A surface crowded with acids, arginines and small threonine and glycine residues is chemically awkward to bind: there is little hydrophobic bulk to bury, and polar groups stripped of water need new partners. Here an antibody Fv faced such a site on an acyl carrier protein from Myxococcota. All structures and outcomes were computed rather than measured.

Target sequence: MTMTPAQARQRVAEALARVAPEIDLADVEDDVDLREELDIDSMDFRRFVIELCQALAVDIPEADYGRLATLGGAIEYVRERVASA

Starting design, with each chain numbered sequentially: VH: DVQLQESGPSLVKPSQTLSLTCSVTGDPIKIALLSWIRKFPGNRLEYMGYVDEEGDIDYNPSLKSRISITRDTSKNQYYLDLNSVTTEDTATYYCANDLEDYWGQGTLVTVSA VL: DIVLTQSPATLSVTPGNSVSLSCRASQSIYRSLHWYQQKSHESPRLLIKFADERLSGIPSRFSGSGSGTDFTLSINSVETEDFGMYFCQQSYRDPVTFGGGTKLEIK

The heavy chain initially met the target's N-terminus, from Met1 to Gln7. The light chain mainly covered the target's Asp30 and the helix from Gly72 to Ala83.

## Round 1

With heavy-chain D58V and light-chain F50W and Y92L, predicted binding was weaker. Heavy-chain Asp58 had no steady contact, but light-chain Phe50 had rested on target Arg79, Glu80 and Ala83, while Tyr92 hydrogen-bonded to target Asp30 and lay against Gly72. The variant had no reliable pose, so no single change could be blamed.

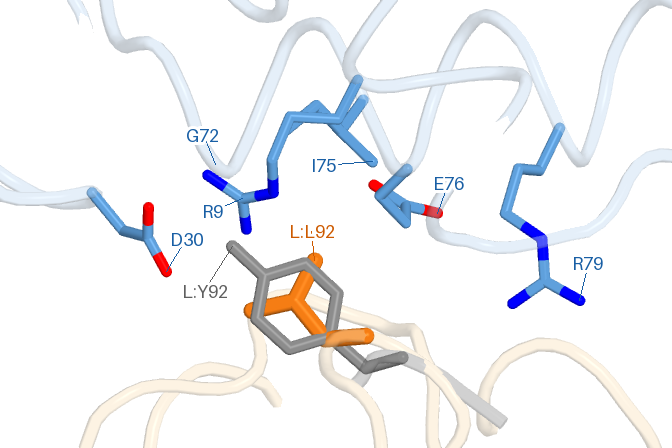
Light-chain Y92L near target Asp30 and Gly72, with the old side chain gray, the new one orange and target residues blue. In every panel, a dashed line is a polar contact in that particular model; the text follows the consensus of the predictions, so the two can differ.

## Round 2

Light-chain Y92L alone made the modelled complex less stable. Leucine lacks the hydroxyl that reached target Asp30, a bond this design may have depended on, though the uncertain pose left that unconfirmed.

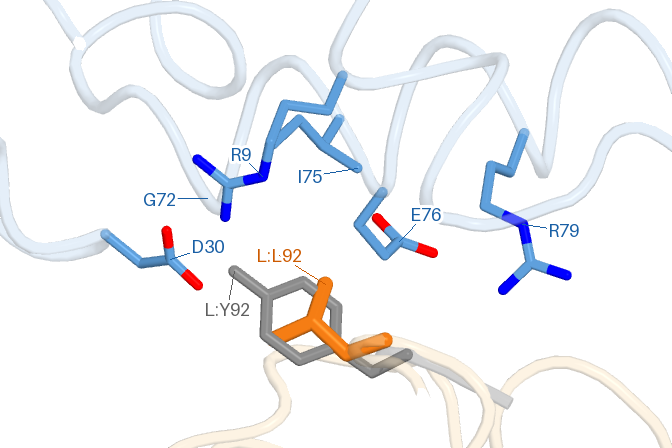
Light-chain Y92L beside target Asp30, Gly72 and Ile75.

## Round 3

The variant with heavy-chain Y50D and light-chain Y30N and E53S was predicted to bind worse. Heavy-chain Tyr50 had covered target Thr4, light-chain Tyr30 had lain across Gly72, Gly73 and Glu76, and light-chain Glu53 had grazed Ser84. No dependable pose emerged; losing the aromatic rings was a plausible cause.

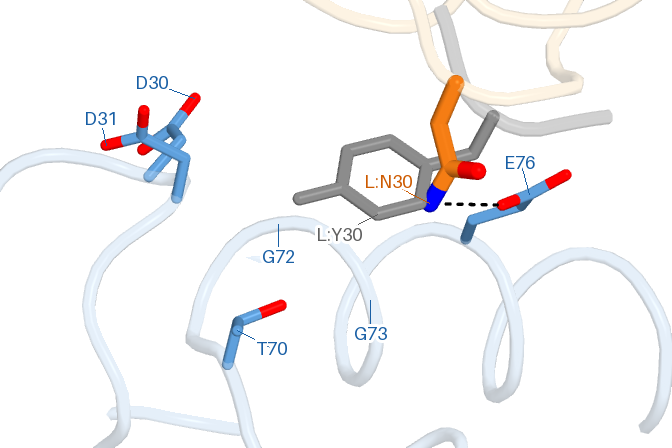
Light-chain Y30N by target Gly72, Gly73 and Glu76.

## Round 4

With heavy-chain Y50K and light-chain R31Q and K49R, the modelled complex seemed more loosely bound. The ring on target Thr4 was again removed, as was the charge with which light-chain Arg31 paired with target Glu80. Framework Lys49 had only brushed target Ala83. The new side chains could not be placed reliably.

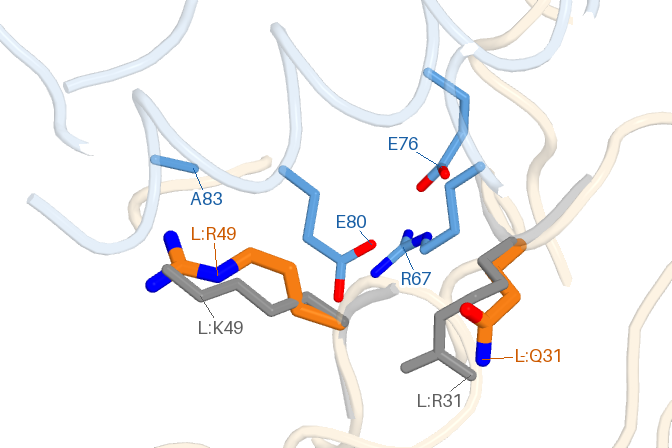
Light-chain R31Q and K49R, overlaid on the earlier pose, near target Arg67, Glu80 and Ala83.

## Round 5

For heavy-chain N97Q and L99E with light-chain Y92E, predicted affinity fell below the running best. Heavy-chain Leu99 had leaned on target Thr2, which Asn97 scarcely reached. The pose was unresolved, but a glutamate at light-chain 92 might repel target Asp30.

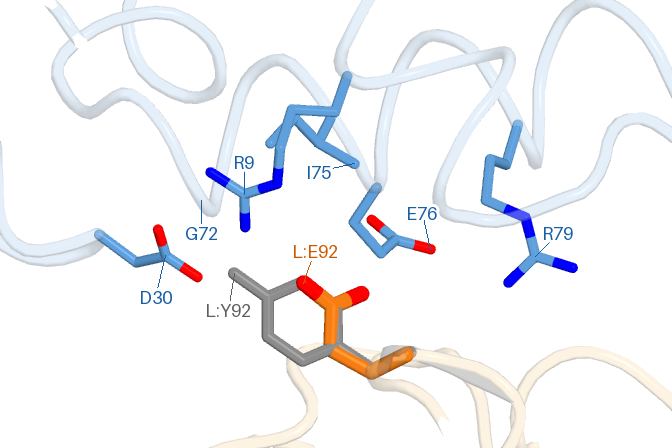
Light-chain Y92E, overlaid on the earlier pose, near target Asp30 and Glu76.

## Round 6

Heavy-chain E53D with light-chain Y92L probably compromised binding, by the prediction. Heavy-chain Glu53 had no stable partner, and shortening it did not rescue the loss of light-chain Tyr92. The pose was again uncertain, and the starting design remained the running best.

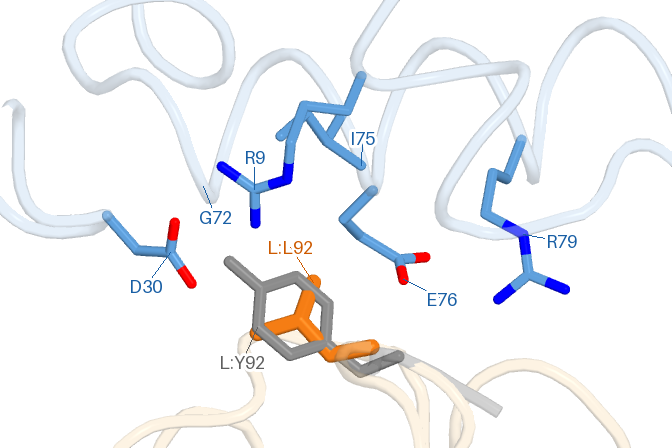
Light-chain Y92L among target Asp30, Gly72 and Glu76.

## Round 7

Once the heavy chain acquired A32S and E53D, the complex was predicted to be more stable. Neither original residue had held a steady contact. Ser32 now hydrogen-bonded to the backbone of target Thr2, and Asp53 to target Gln7. Short polar side chains apparently suited this polar stretch, though their shares were not separated. Both were carried forward.

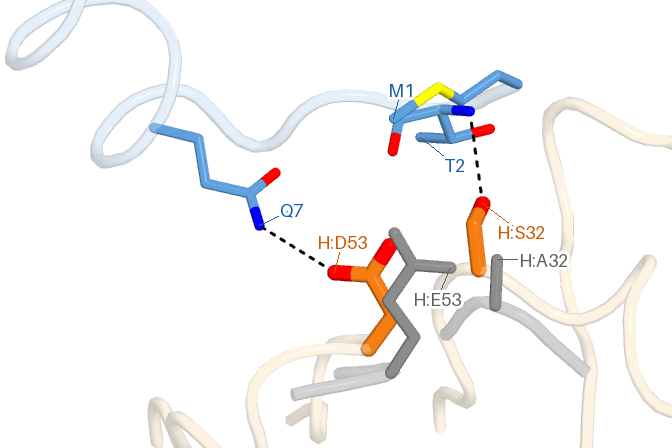
Heavy-chain A32S and E53D with target Met1, Thr2 and Gln7.

## Round 8

The heavy-chain S32E and L99G variant bound far worse in the prediction. It removed the hydroxyl and the nonpolar side chain that had met target Thr2. No trustworthy pose remained, but glutamate may have been too long, and glycine offered almost nothing to pack with.

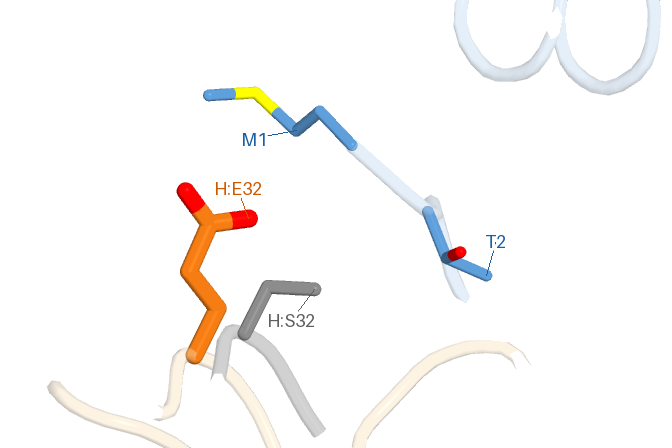
Heavy-chain S32E near target Met1 and Thr2.

## Round 9

With heavy-chain L33P and D58V and light-chain F50W, the modelled complex seemed more tightly bound, and all three were kept. Heavy-chain Leu33 had by now been touching target Thr2; Pro33 touched both Thr2 and Thr4. Neighboring Ser32 switched to a backbone-to-backbone hydrogen bond with Thr2, suggesting that proline's rigid ring shaped the loop favorably. Heavy-chain Asp52 settled against target Gln7, and Asp53 against Met1, which Glu100 released.

Heavy-chain Val58 made no steady contact. Light-chain Trp50 still covered target Arg79 and Glu80 but lost Ala83.

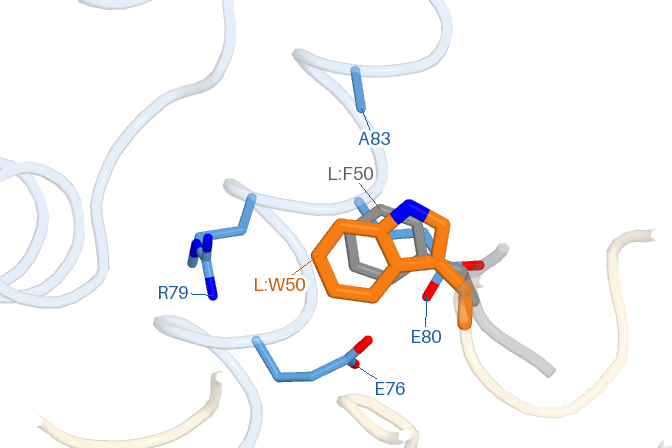
Light-chain F50W against target Arg79, Glu80 and Ala83.

## Round 10

Heavy-chain P33Q lowered predicted affinity relative to the running best. Glutamine left target Thr2 and only skimmed Thr4, while heavy-chain Ser32 lost its backbone bond and Asp53 its contact with target Met1. Proline therefore seemed to position its neighbors as well as pack.

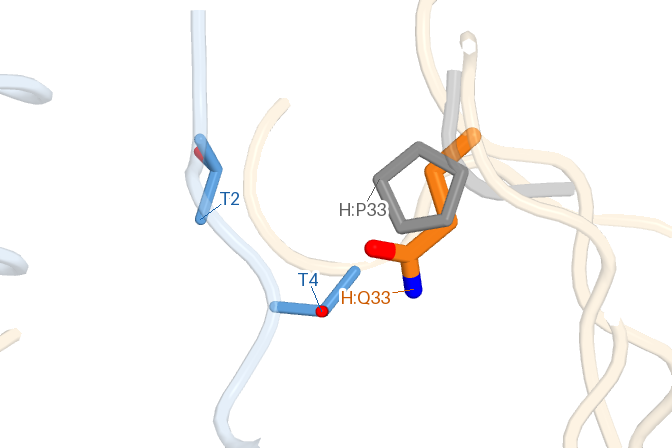
Heavy-chain P33Q beside target Thr2 and Thr4.

## Round 11

Heavy-chain E100S with light-chain Y30T was predicted to impair binding severely. Heavy-chain Ser100 preserved the hydrogen bond to target Thr2, so suspicion fell on the light chain. Its Tyr30 had bonded to target Thr70 and covered Gly72, Gly73 and Glu76, whereas threonine hardly reached the helix. Light-chain Tyr92 also lost target Asp30 and Asp94 lost Pro5, and new contacts with Glu76 did not compensate.

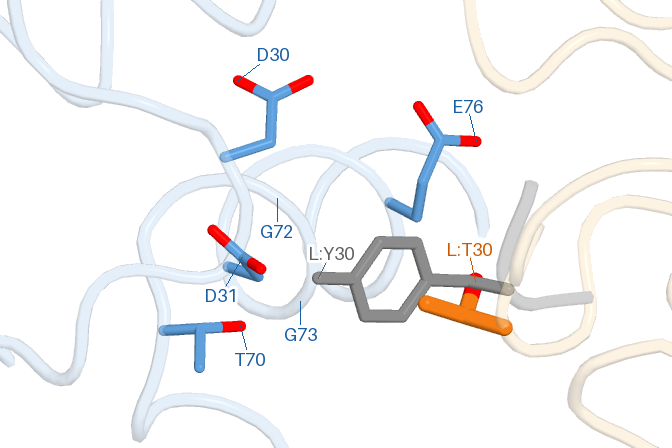
Light-chain Y30T by target Thr70, Gly73 and Glu76.

## Round 12

When the running best acquired light-chain Y92L, the modelled complex became more stable, and the change was kept. Leucine gave up the bond to target Asp30 but extended packing from Gly72 to Ile75 and Glu76, while heavy-chain Tyr50 gained target Pro5.

The same change had fared worse in rounds 1, 2 and 6. Perhaps a firmer heavy-chain grip on the N-terminus now made the hydroxyl dispensable, letting leucine exploit the nonpolar patch at Ile75.

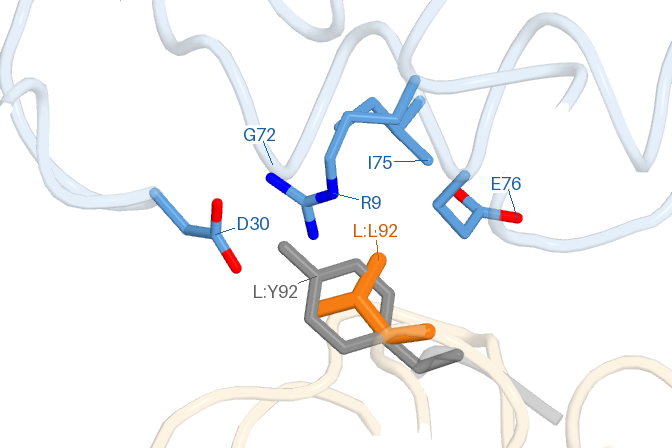
Light-chain Y92L with target Gly72, Ile75 and Glu76.

## Round 13

The variant with heavy-chain I29L and light-chain Y30F and R31Y had much weaker predicted binding. Light-chain Phe30 still covered the target's glycines but could not hydrogen-bond to Thr70 or the Asp30 backbone. Tyr31 relieved the closeness to target Arg67's like charge but forfeited the Glu80 salt bridge, and Leu92 slipped off target Glu76.

Heavy-chain Leu29 traded packing on target Met1 for a backbone bond, and light-chain Tyr31 and Ser32 bonded to Glu76. The losses apparently outweighed these gains.

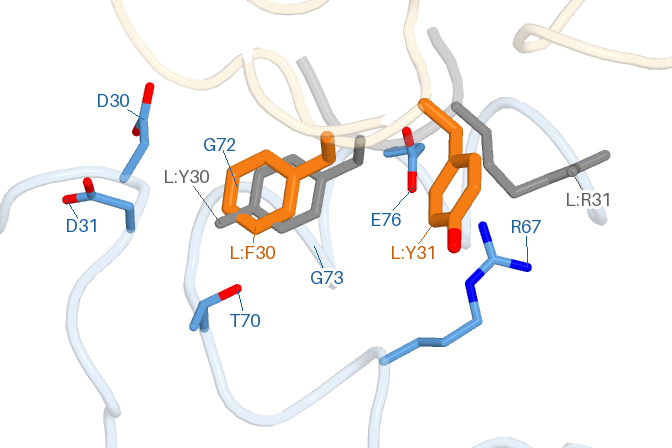
Light-chain Y30F and R31Y near target Asp30, Arg67, Thr70 and Glu76.

## Round 14

With light-chain W50F, the modelled complex seemed about as tightly bound as before. Phenylalanine covered target Arg79 and Glu80 and regained Ala83. Either ring evidently sufficed, suggesting that tryptophan had contributed little in round 9. Trp50 stayed in the running best.

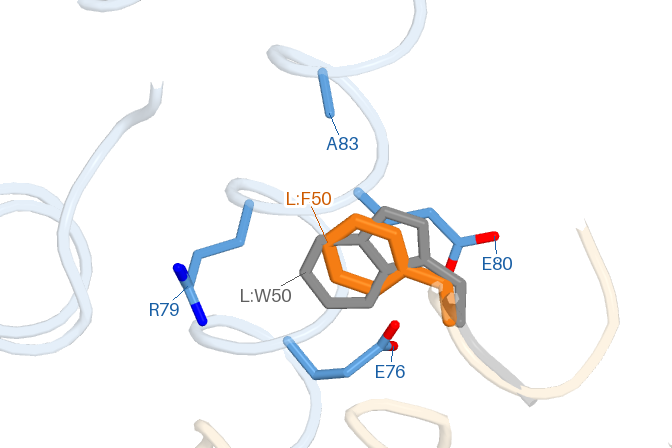
Light-chain W50F against target Arg79, Glu80 and Ala83.

## Round 15

Heavy-chain D52N diminished predicted affinity. Asparagine still touched target Gln7 but lost the hydrogen bond, plausibly because a carboxylate is the stronger acceptor for glutamine's amide. A new salt bridge from heavy-chain Glu54 to target Arg11 did not make up for it.

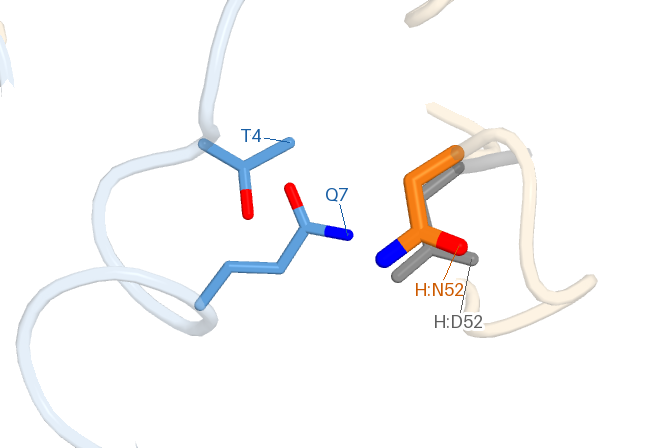
Heavy-chain D52N near target Thr4 and Gln7.

## Round 16

Light-chain S91D was predicted to improve binding and was carried forward. Serine had hydrogen-bonded to target Arg79 through both backbone and side chain. Aspartate kept the backbone bond and turned the side-chain contact into a salt bridge, probably gaining from the complementary charge with little added bulk.

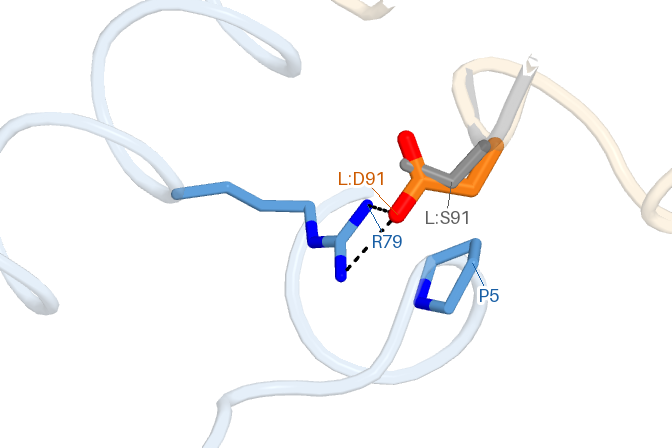
Light-chain S91D with target Pro5 and Arg79.

## Round 17

With light-chain Y30S and L92V, the computed complex was far less stable. Ser30 bonded to target Glu76 but abandoned the glycines, Thr70 and Asp30. Val92 made a backbone bond to target Arg9 but no longer packed on Gly72, Ile75 or Glu76. Heavy-chain Tyr50 also lost its bond to the target Ala6 backbone. Both replacements seemed too short to cover the helix.

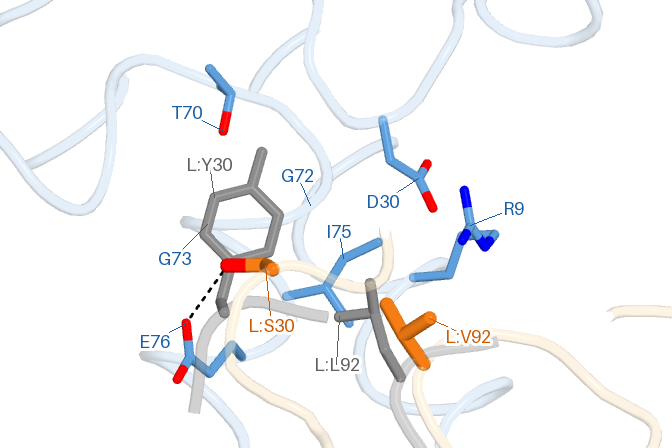
Light-chain Y30S and L92V near target Arg9, Gly72, Ile75 and Glu76.

## Round 18

The variant with heavy-chain S32A and P33I and light-chain D91S bound much worse in the prediction. Heavy-chain Ile33 still packed on target Thr2 and Thr4, yet Ala32 lost the backbone bond to Thr2, hinting that packing alone was not enough. Light-chain Ser91 reduced the Arg79 salt bridge to a hydrogen bond. Heavy-chain Tyr50 also let go of target Ala6, and light-chain Arg31 of Glu76.

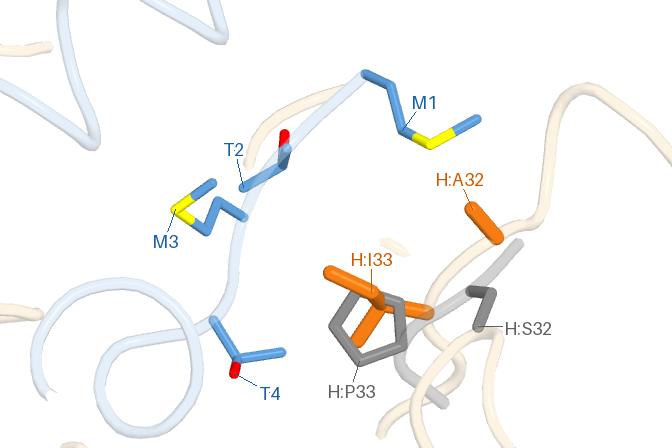
Heavy-chain P33I and S32A along target Met1 to Thr4.

## What the target wants

The overall best came from round 16, with a confidently modelled interface and far better predicted binding than the start. It carried heavy-chain A32S, L33P, E53D and D58V, and light-chain F50W, S91D and Y92L.

Final design: VH: DVQLQESGPSLVKPSQTLSLTCSVTGDPIKISPLSWIRKFPGNRLEYMGYVDDEGDIVYNPSLKSRISITRDTSKNQYYLDLNSVTTEDTATYYCANDLEDYWGQGTLVTVSA VL: DIVLTQSPATLSVTPGNSVSLSCRASQSIYRSLHWYQQKSHESPRLLIKWADERLSGIPSRFSGSGSGTDFTLSINSVETEDFGMYFCQQDLRDPVTFGGGTKLEIK

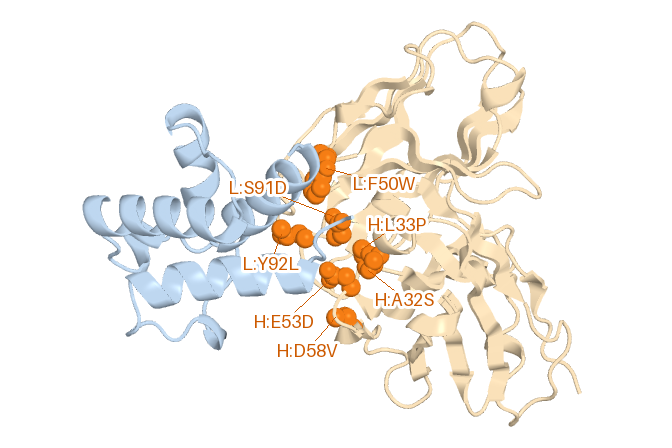
The final complex, target pale blue and binder pale orange, with side chains that differ from the start as orange spheres.

At the target's N-terminus, the predictions favored heavy-chain Ser32 and Pro33 against Thr2 and Thr4, and short acids at heavy-chain 52 and 53 for Gln7. Heavy-chain Tyr50 and Leu99 supplied packing, though neither was tested alone.

Along the target's helix, they favored light-chain Tyr30, its ring over the glycines and its hydroxyl within reach of Thr70, and light-chain Asp91 opposite Arg79. Light-chain Arg31 paired with Glu80, and either phenylalanine or tryptophan served at light-chain 50. Leucine at light-chain 92 suited Ile75, but only in the later design with its altered heavy-chain loop.

The predictions disfavored glutamine at heavy-chain 33 and neutralizing heavy-chain Asp52. Every variant that replaced light-chain Tyr30 or Arg31 also fared worse, although always with other changes. Scattered new hydrogen bonds did not repay the loss of a well-fitted ring or a matched charge.